Shaping a minibinder against a bacterial nicotinamidase-related amidase

The binder covers a surface of this amidase built from short helical stretches, strands and loops, where aromatic and aliphatic side chains lie among positively charged ones. It is a 65-residue minibinder that meets the target with two helices. Every structure and outcome here is a computer prediction, and none is a laboratory measurement.

Target sequence: MKHHPSLLQRDQAALLIIDVQERLVTAMANRAGVEQAIGLLQQGLNLLQVPTLLTEQYPKGLGPTLASIRQAAGGADCIEKTTFSCCGEQSFWPALEALQRRQIIVTGMETHVCVLQTVLDLLQAGYQVHVPISATCSRSDANRDNALRRMEQAGAILTNVESVLFELLRAAGSAEFKAISKLIV

Starting binder sequence: RKTVRELLDEAFEQFEAQKADGTVTVTILGQEFTYKVDPDDEADPASVFLDLQAAVNQVAAEAAQ

Modelled complex:
């Protein structure tokens, strides 16, 4: 059976966590919700062996990625940048291409700055982009919501944590399903 | 010509030196930017630095035209 091409596939998916940094999160409108959403994604995606890529905006000034997120990412690469779009950093493309994944699950902050510009650039480069909306935040909820509409208009797939994980699972009954169901429930 | 990273480093040094004073004035390629900073509110210095970073990127982009 052929599935719709927008459904996430385990061998095509990768997680991108943009700029979830110690000093940046202190300014966000909903840091706790985003940290929780990304944490659930990391746990579920790790069980499904979906790889992760991290970015940090000017960590000298904004600090490192949150310790919990860095720990859950294991040996994932972390790309430092001063551009807002991750795609503007030259070292980003080789790291992304090394994953050999065409479906990018994009998370992080700020929704209307680094996330927005990265999503638009990934779409331009021919990637399929999924944005779990609870896994993004900005200093202003209005800016976050506007940016999500712009991403959707440009062809990004707005989604949620449960849909991401269940699309990758496809069916109930596996050990992976049981483990992921316990995280969500 | 200074890179964006070099300009950010210079702006960061000026910001860090002044953030406890309640007012930060940073010069980026001859342009001055002044911010009020409440050093007793952890979120305020972070939010101000985000605005400063955006200003650095804007000034750098204008200089490259």

Each design mutates the current lead, initially the starting binder, and is compared with it. Mutated positions and helices 1 and 2 always belong to the binder.

1. Problem: What does E42->R do in helix 2? Solution: Predicted affinity falls, and the mutation is dropped. E42 rests against the target's T26, but with arginine the binder has no reliable pose. Reversing the charge may be unwelcome on a surface that already carries arginines.

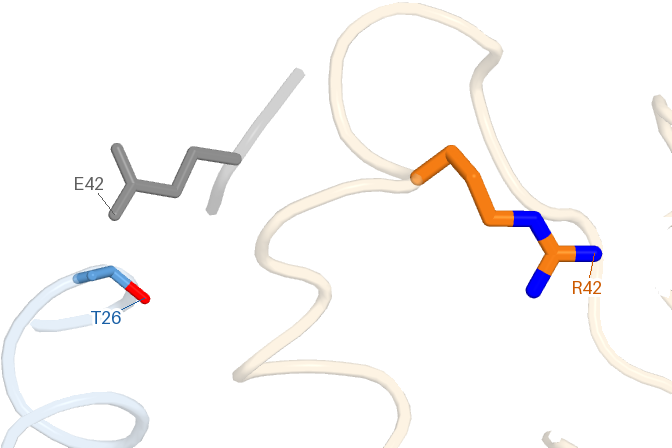
E42->R beside the target's T26, overlaid on the earlier pose, with the old side chain gray, the new one orange and target residues blue. In every panel, a dashed line is a polar contact in that particular model; the text follows the consensus of the predictions, so the two can differ.

2. Problem: How does D9->K fare in helix 1? Solution: This design is expected to be a much weaker binder and is set aside. D9 hydrogen-bonds to the target's Y58 and forms a salt bridge with its K60. The mutant cannot be placed with confidence, plausibly because lysine turns that attraction into repulsion.

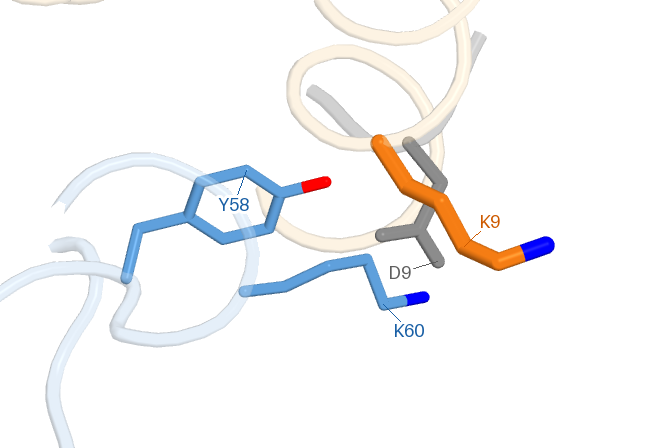
D9->K overlaid on the earlier pose, with the target's Y58 and K60.

3. Problem: What follows from combining L8->V and F12->W in helix 1 with S47->D and F49->L in helix 2? Solution: The modelled interaction gets weaker, so the lead stands. L8, F12 and F49 all pack around the target's Y58, while S47 hydrogen-bonds to its R139. Resizing three neighbors of one ring could spoil the fit, but no trustworthy pose emerges and no single mutation can be blamed.

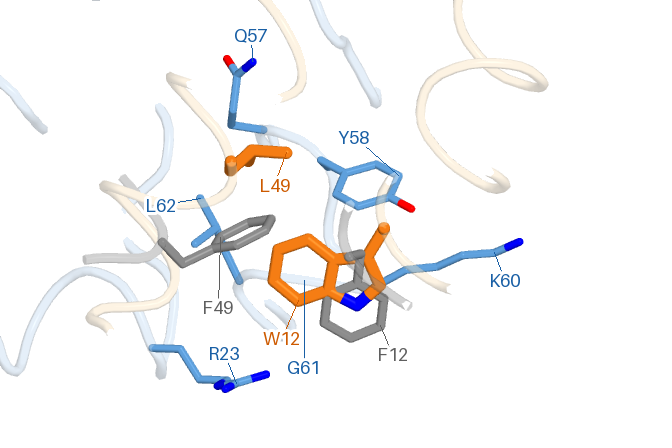
F12->W and F49->L near target residues including Y58, K60, G61 and L62.

4. Problem: What about L8->A alone? Solution: The design is predicted to bind more weakly and is not kept. Alanine retains leucine's backbone hydrogen bond and some packing with the target's Y58, but no longer reaches its T82. The binder's F12 and F49 also lose touch with the target's K60 and Y58, respectively. Although binder N57 gains a hydrogen bond, leucine's bulk seems to matter more.

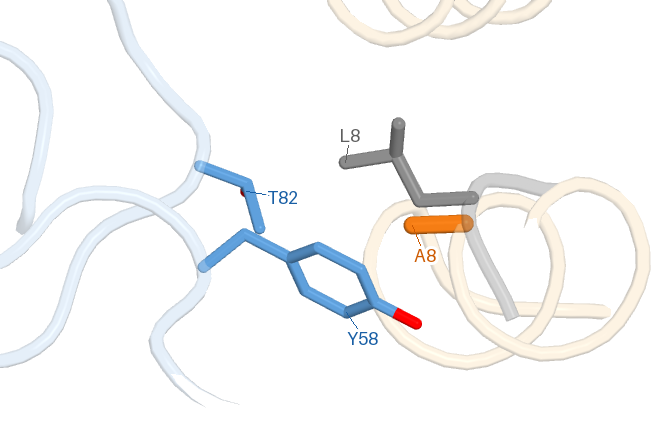
L8->A with the target's Y58 and T82.

5. Problem: What is the effect of D51->Y in helix 2? Solution: Predicted affinity decreases, and aspartate stays. D51 forms a salt bridge with the target's R139, whereas the uncharged tyrosine finds no lasting partner. The neighboring L50 also loses its packing against target L24 and R139, suggesting that the charge pair helps seat this part of the helix.

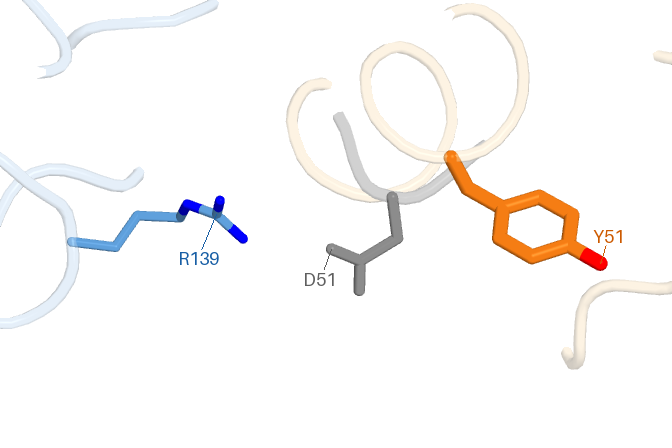
D51->Y with the target's R139.

6. Problem: How does A46->V in helix 2 compare? Solution: Predicted affinity rises sharply, and this becomes the current lead. Alanine only grazes the target's R23, T26 and A27, while valine packs against R23 and A27. Its two extra methyl groups probably fill a gap beside the nonpolar stem of the arginine. Elsewhere, binder Q53 gains a hydrogen bond to target Q57, and binder F49 loses contact with target G61.

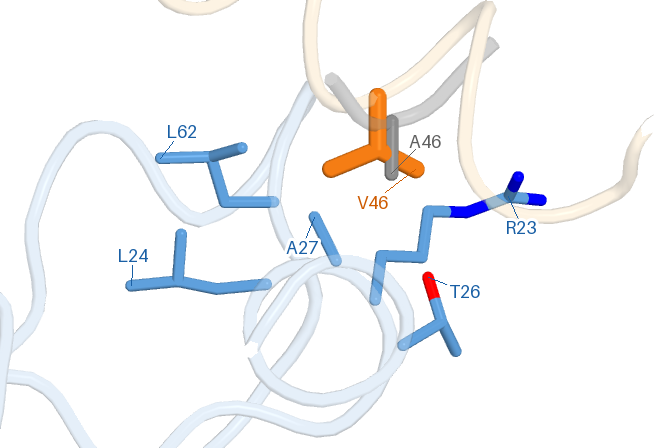
A46->V among the target's R23, L24, T26, A27 and L62.

7. Problem: What happens with A54->Q in helix 2? Solution: Predicted affinity holds about steady, so the lead is unchanged. Alanine scarcely reaches the target's F84. The longer glutamine lies against that ring, as does the binder's Q53, yet these added contacts bring no clear benefit.

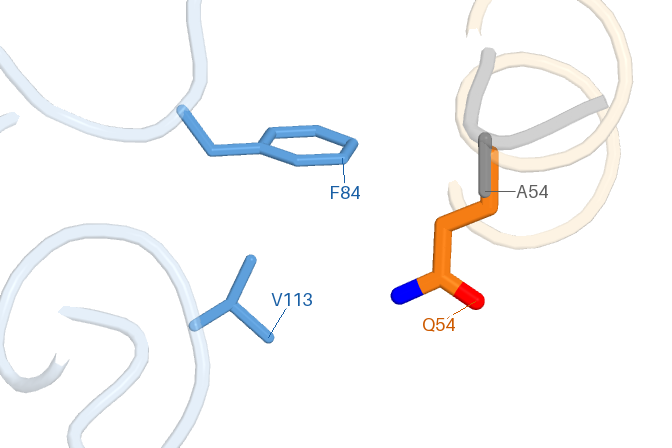
A54->Q with the target's F84 and V113.

8. Problem: What do L8->N, F49->E, L50->S and Q53->M do together? Solution: The modelled interaction gets far weaker, and the set is discarded. In the lead, L8, F49 and L50 cover nonpolar surface on the target's L24, Y58 and L62, and Q53 bonds to its Q57. The mutant has no dependable pose. Making three hydrophobic side chains polar is a likely cause, though their separate effects are unknown.

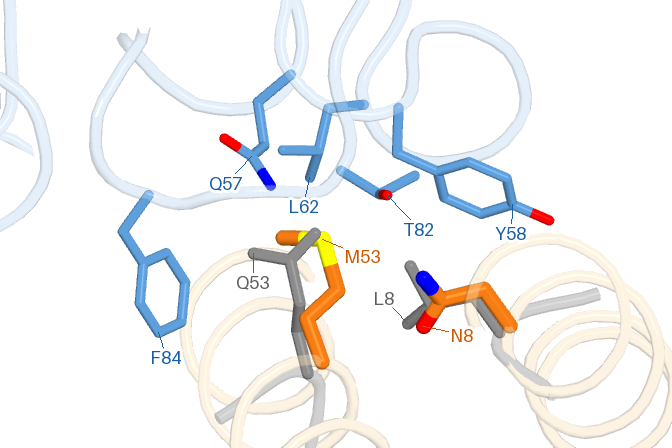
Q53->M and L8->N with the target's Q57, Y58, L62, T82 and F84.

9. Problem: How does N57->H fare in helix 2? Solution: The design is predicted to bind more tightly and takes over as the current lead. In the preceding lead, N57 hydrogen-bonds to the backbone of the target's T82. Histidine keeps that bond and also packs against target F84, so a polar ring appears to serve both neighbors. A salt bridge also forms between binder E16 and target R23.

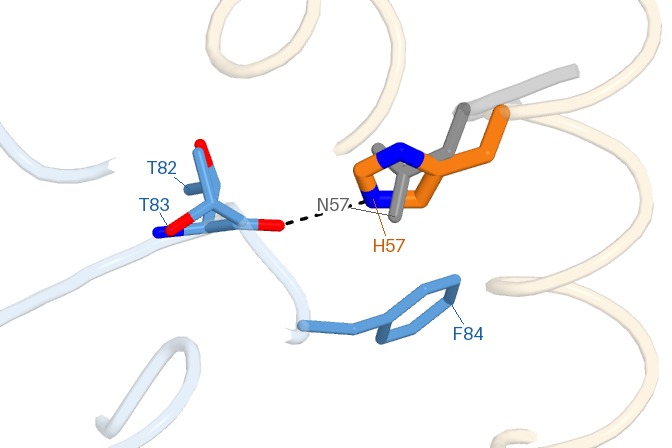
N57->H with the target's T82, T83 and F84.

10. Problem: What comes of P45->E, V46->A, S47->D and Q53->M, all in helix 2? Solution: Predicted affinity is essentially unchanged, and none is adopted here. E45 adds a salt bridge to the target's R23, and D47 forms one with its R139, where serine made a hydrogen bond. M53 leaves target Q57 and F84 for Y58 and L62, while A46 gives up valine's contacts with target L24 and A27. Gains and losses may cancel.

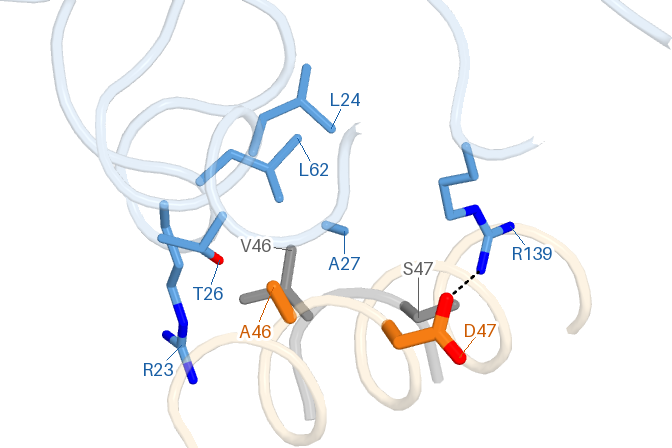
V46->A and S47->D near target residues including R23, A27 and R139.

11. Problem: What does F49->V do in helix 2? Solution: Predicted affinity falls steeply, so phenylalanine stays. F49 packs against the target's Y58 and L62, whereas the shorter valine touches G61 and L62 but misses Y58. The binder's salt bridges from E16 to target R23 and from D51 to target R139 vanish too. The large ring probably helps position the whole binder.

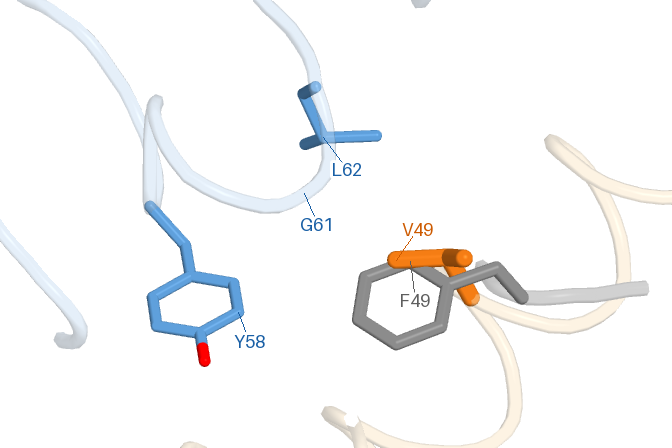
F49->V with the target's Y58, G61 and L62.

12. Problem: What is the result of A43->G in helix 2? Solution: The modelled interaction stays much the same, as does the lead. Both residues merely brush the target's T26 and A27, so the missing methyl group apparently contributes little.

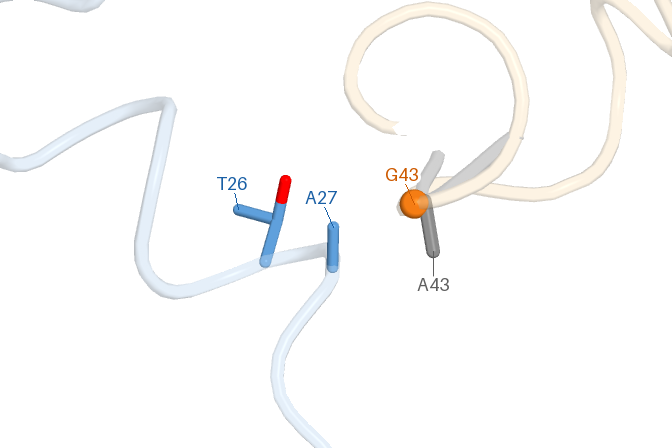
A43->G with the target's T26 and A27.

13. Problem: How does R5->K in helix 1 compare? Solution: The design is expected to bind about equally well and is not carried forward. Arginine and lysine are both long and positively charged, and each leans on the target's T82.

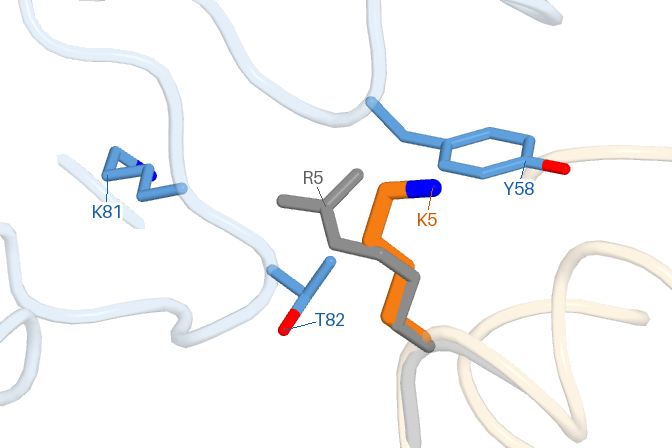
R5->K with the target's Y58, K81 and T82.

14. Problem: What follows from A43->G, P45->S, V46->I and Q53->M? Solution: This design is expected to be a stronger binder, and all four mutations enter the current lead. I46 packs against the target's R23 and A27, as valine did, though not its L24. M53 trades glutamine's contacts with target Q57 and F84 for packing on Y58 and L62. G43 and S45 make no firm contact, while binder E42 gains a salt bridge to target R23. Better nonpolar packing may explain the gain, but no one mutation can be credited.

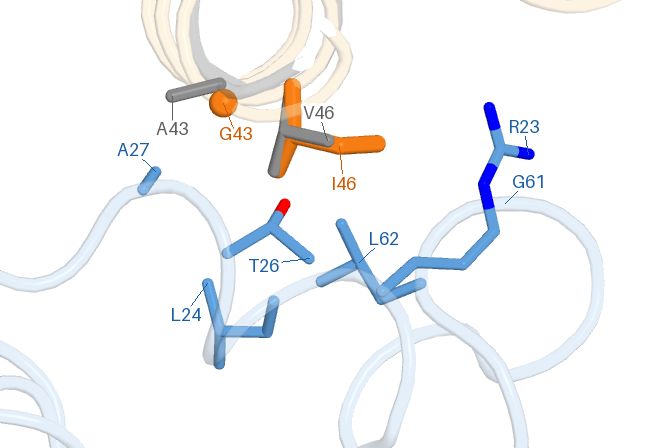
V46->I and A43->G near target residues including R23, T26 and A27.

15. Problem: What happens with R5->W? Solution: Predicted affinity hardly moves, and arginine stays. Arginine touches only the target's T82, while tryptophan also spreads over its Y58, E80 and K81. The contacts do not explain why this wider coverage earns nothing.

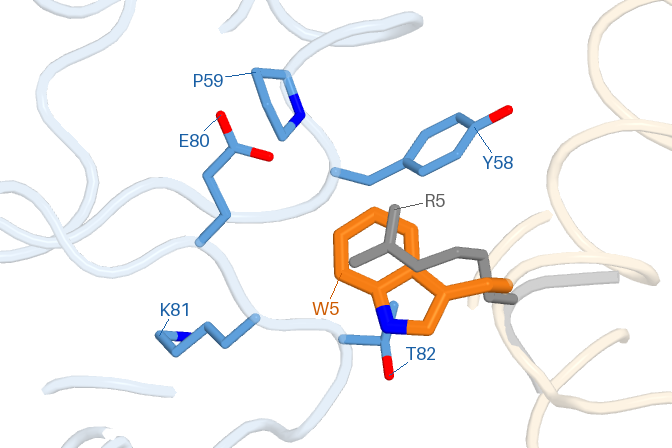
R5->W with the target's Y58, P59, E80, K81 and T82.

16. Problem: What do E16->D, E42->M, I46->L and S47->L do together? Solution: The design is predicted to bind far more weakly, leaving the lead in place. The shorter D16 and uncharged M42 both lose salt bridges to the target's R23. L47 cannot make serine's hydrogen bonds to target R139, and binder D51 loses its bridge there. L46 retains isoleucine's packing and adds target L24, so the lost polar links are the likelier cause.

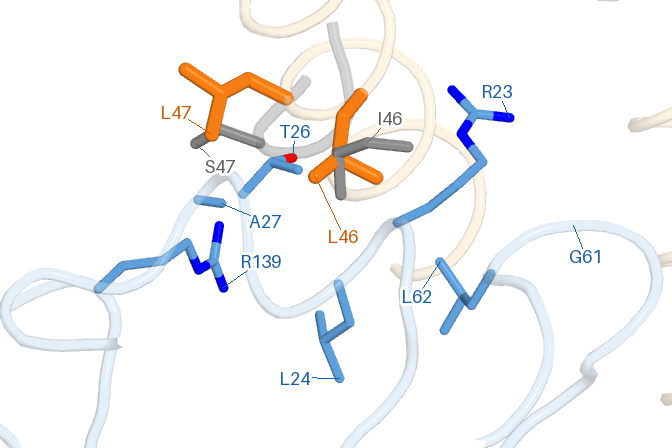
I46->L and S47->L near target residues including R23, L24, A27 and R139.

17. Problem: What comes of F12->V, K19->S, S47->N and L50->M? Solution: Predicted affinity decreases greatly, and none is retained. V12 still touches the target's Y58 but loses its K60 and G61. S19 removes a positive charge near target R23, which might help in isolation. However, N47 and M50 only skim target R139, giving up serine's hydrogen bonds and leucine's packing on target L24 and L62, and binder D51 loses its salt bridge. These losses probably add up.

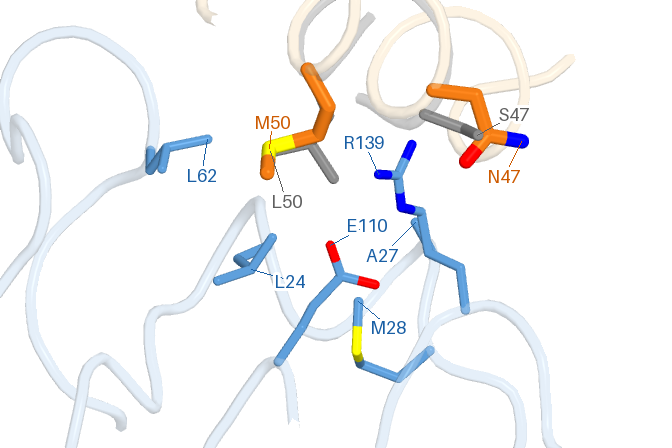
L50->M and S47->N near target residues including L24, L62 and R139.

18. Problem: How does I46->H fare? Solution: The modelled interaction gets weaker, so isoleucine stays. Histidine hydrogen-bonds to the target's T26 and the backbone of its R23, but loses isoleucine's packing against A27. The salt bridges from binder E16 and E42 to that arginine also disappear, suggesting that a branched nonpolar side chain suits this spot better than a polar ring.

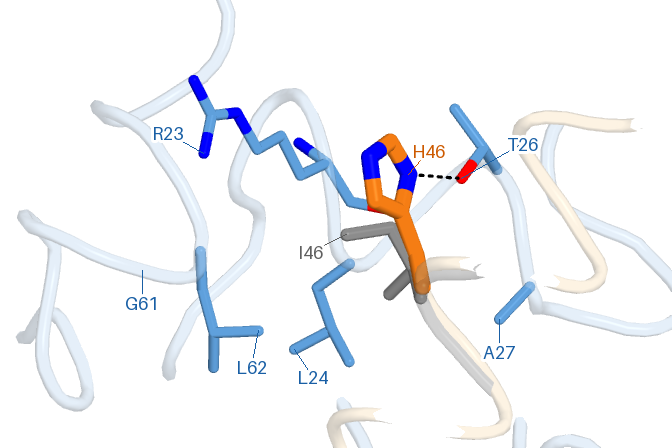
I46->H near target residues including R23, T26 and A27.

The best overall is design 14, which differs from the start by A43->G, P45->S, A46->I, Q53->M and N57->H. It has a confidently modelled interface and is predicted to bind much more tightly than the starting binder.

Final binder sequence: RKTVRELLDEAFEQFEAQKADGTVTVTILGQEFTYKVDPDDEGDSISVFLDLMAAVHQVAAEAAQ

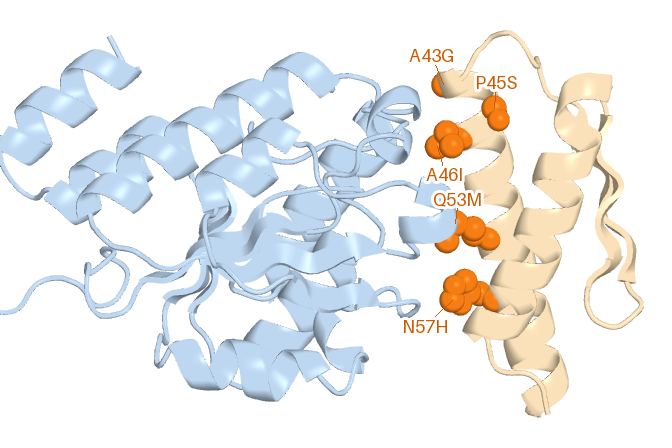
The final complex, with the target pale blue, the binder pale orange and side chains that differ from the start as orange spheres.

What does this target want from a binder? The predictions favor large hydrophobic side chains around the target's Y58 and L62, supplied by binder L8, F12, F49 and L50, with methionine compatible at 53. They favor valine or isoleucine at binder position 46, against target R23 and A27, and histidine at 57, between target T82 and F84.

Acidic partners for the target's positive charges are also favored: binder D9 for K60, D51 for R139, and probably E16 and E42 for R23. Binder position 47 appears to suit a small partner for R139, such as serine or aspartate, while 5, 43 and 54 tolerate the changes tried. The predictions argue against shrinking the hydrophobic anchors or making them polar, reversing the charge at 9 or 42, and removing it at 51. Extra contacts alone do not ensure higher predicted affinity.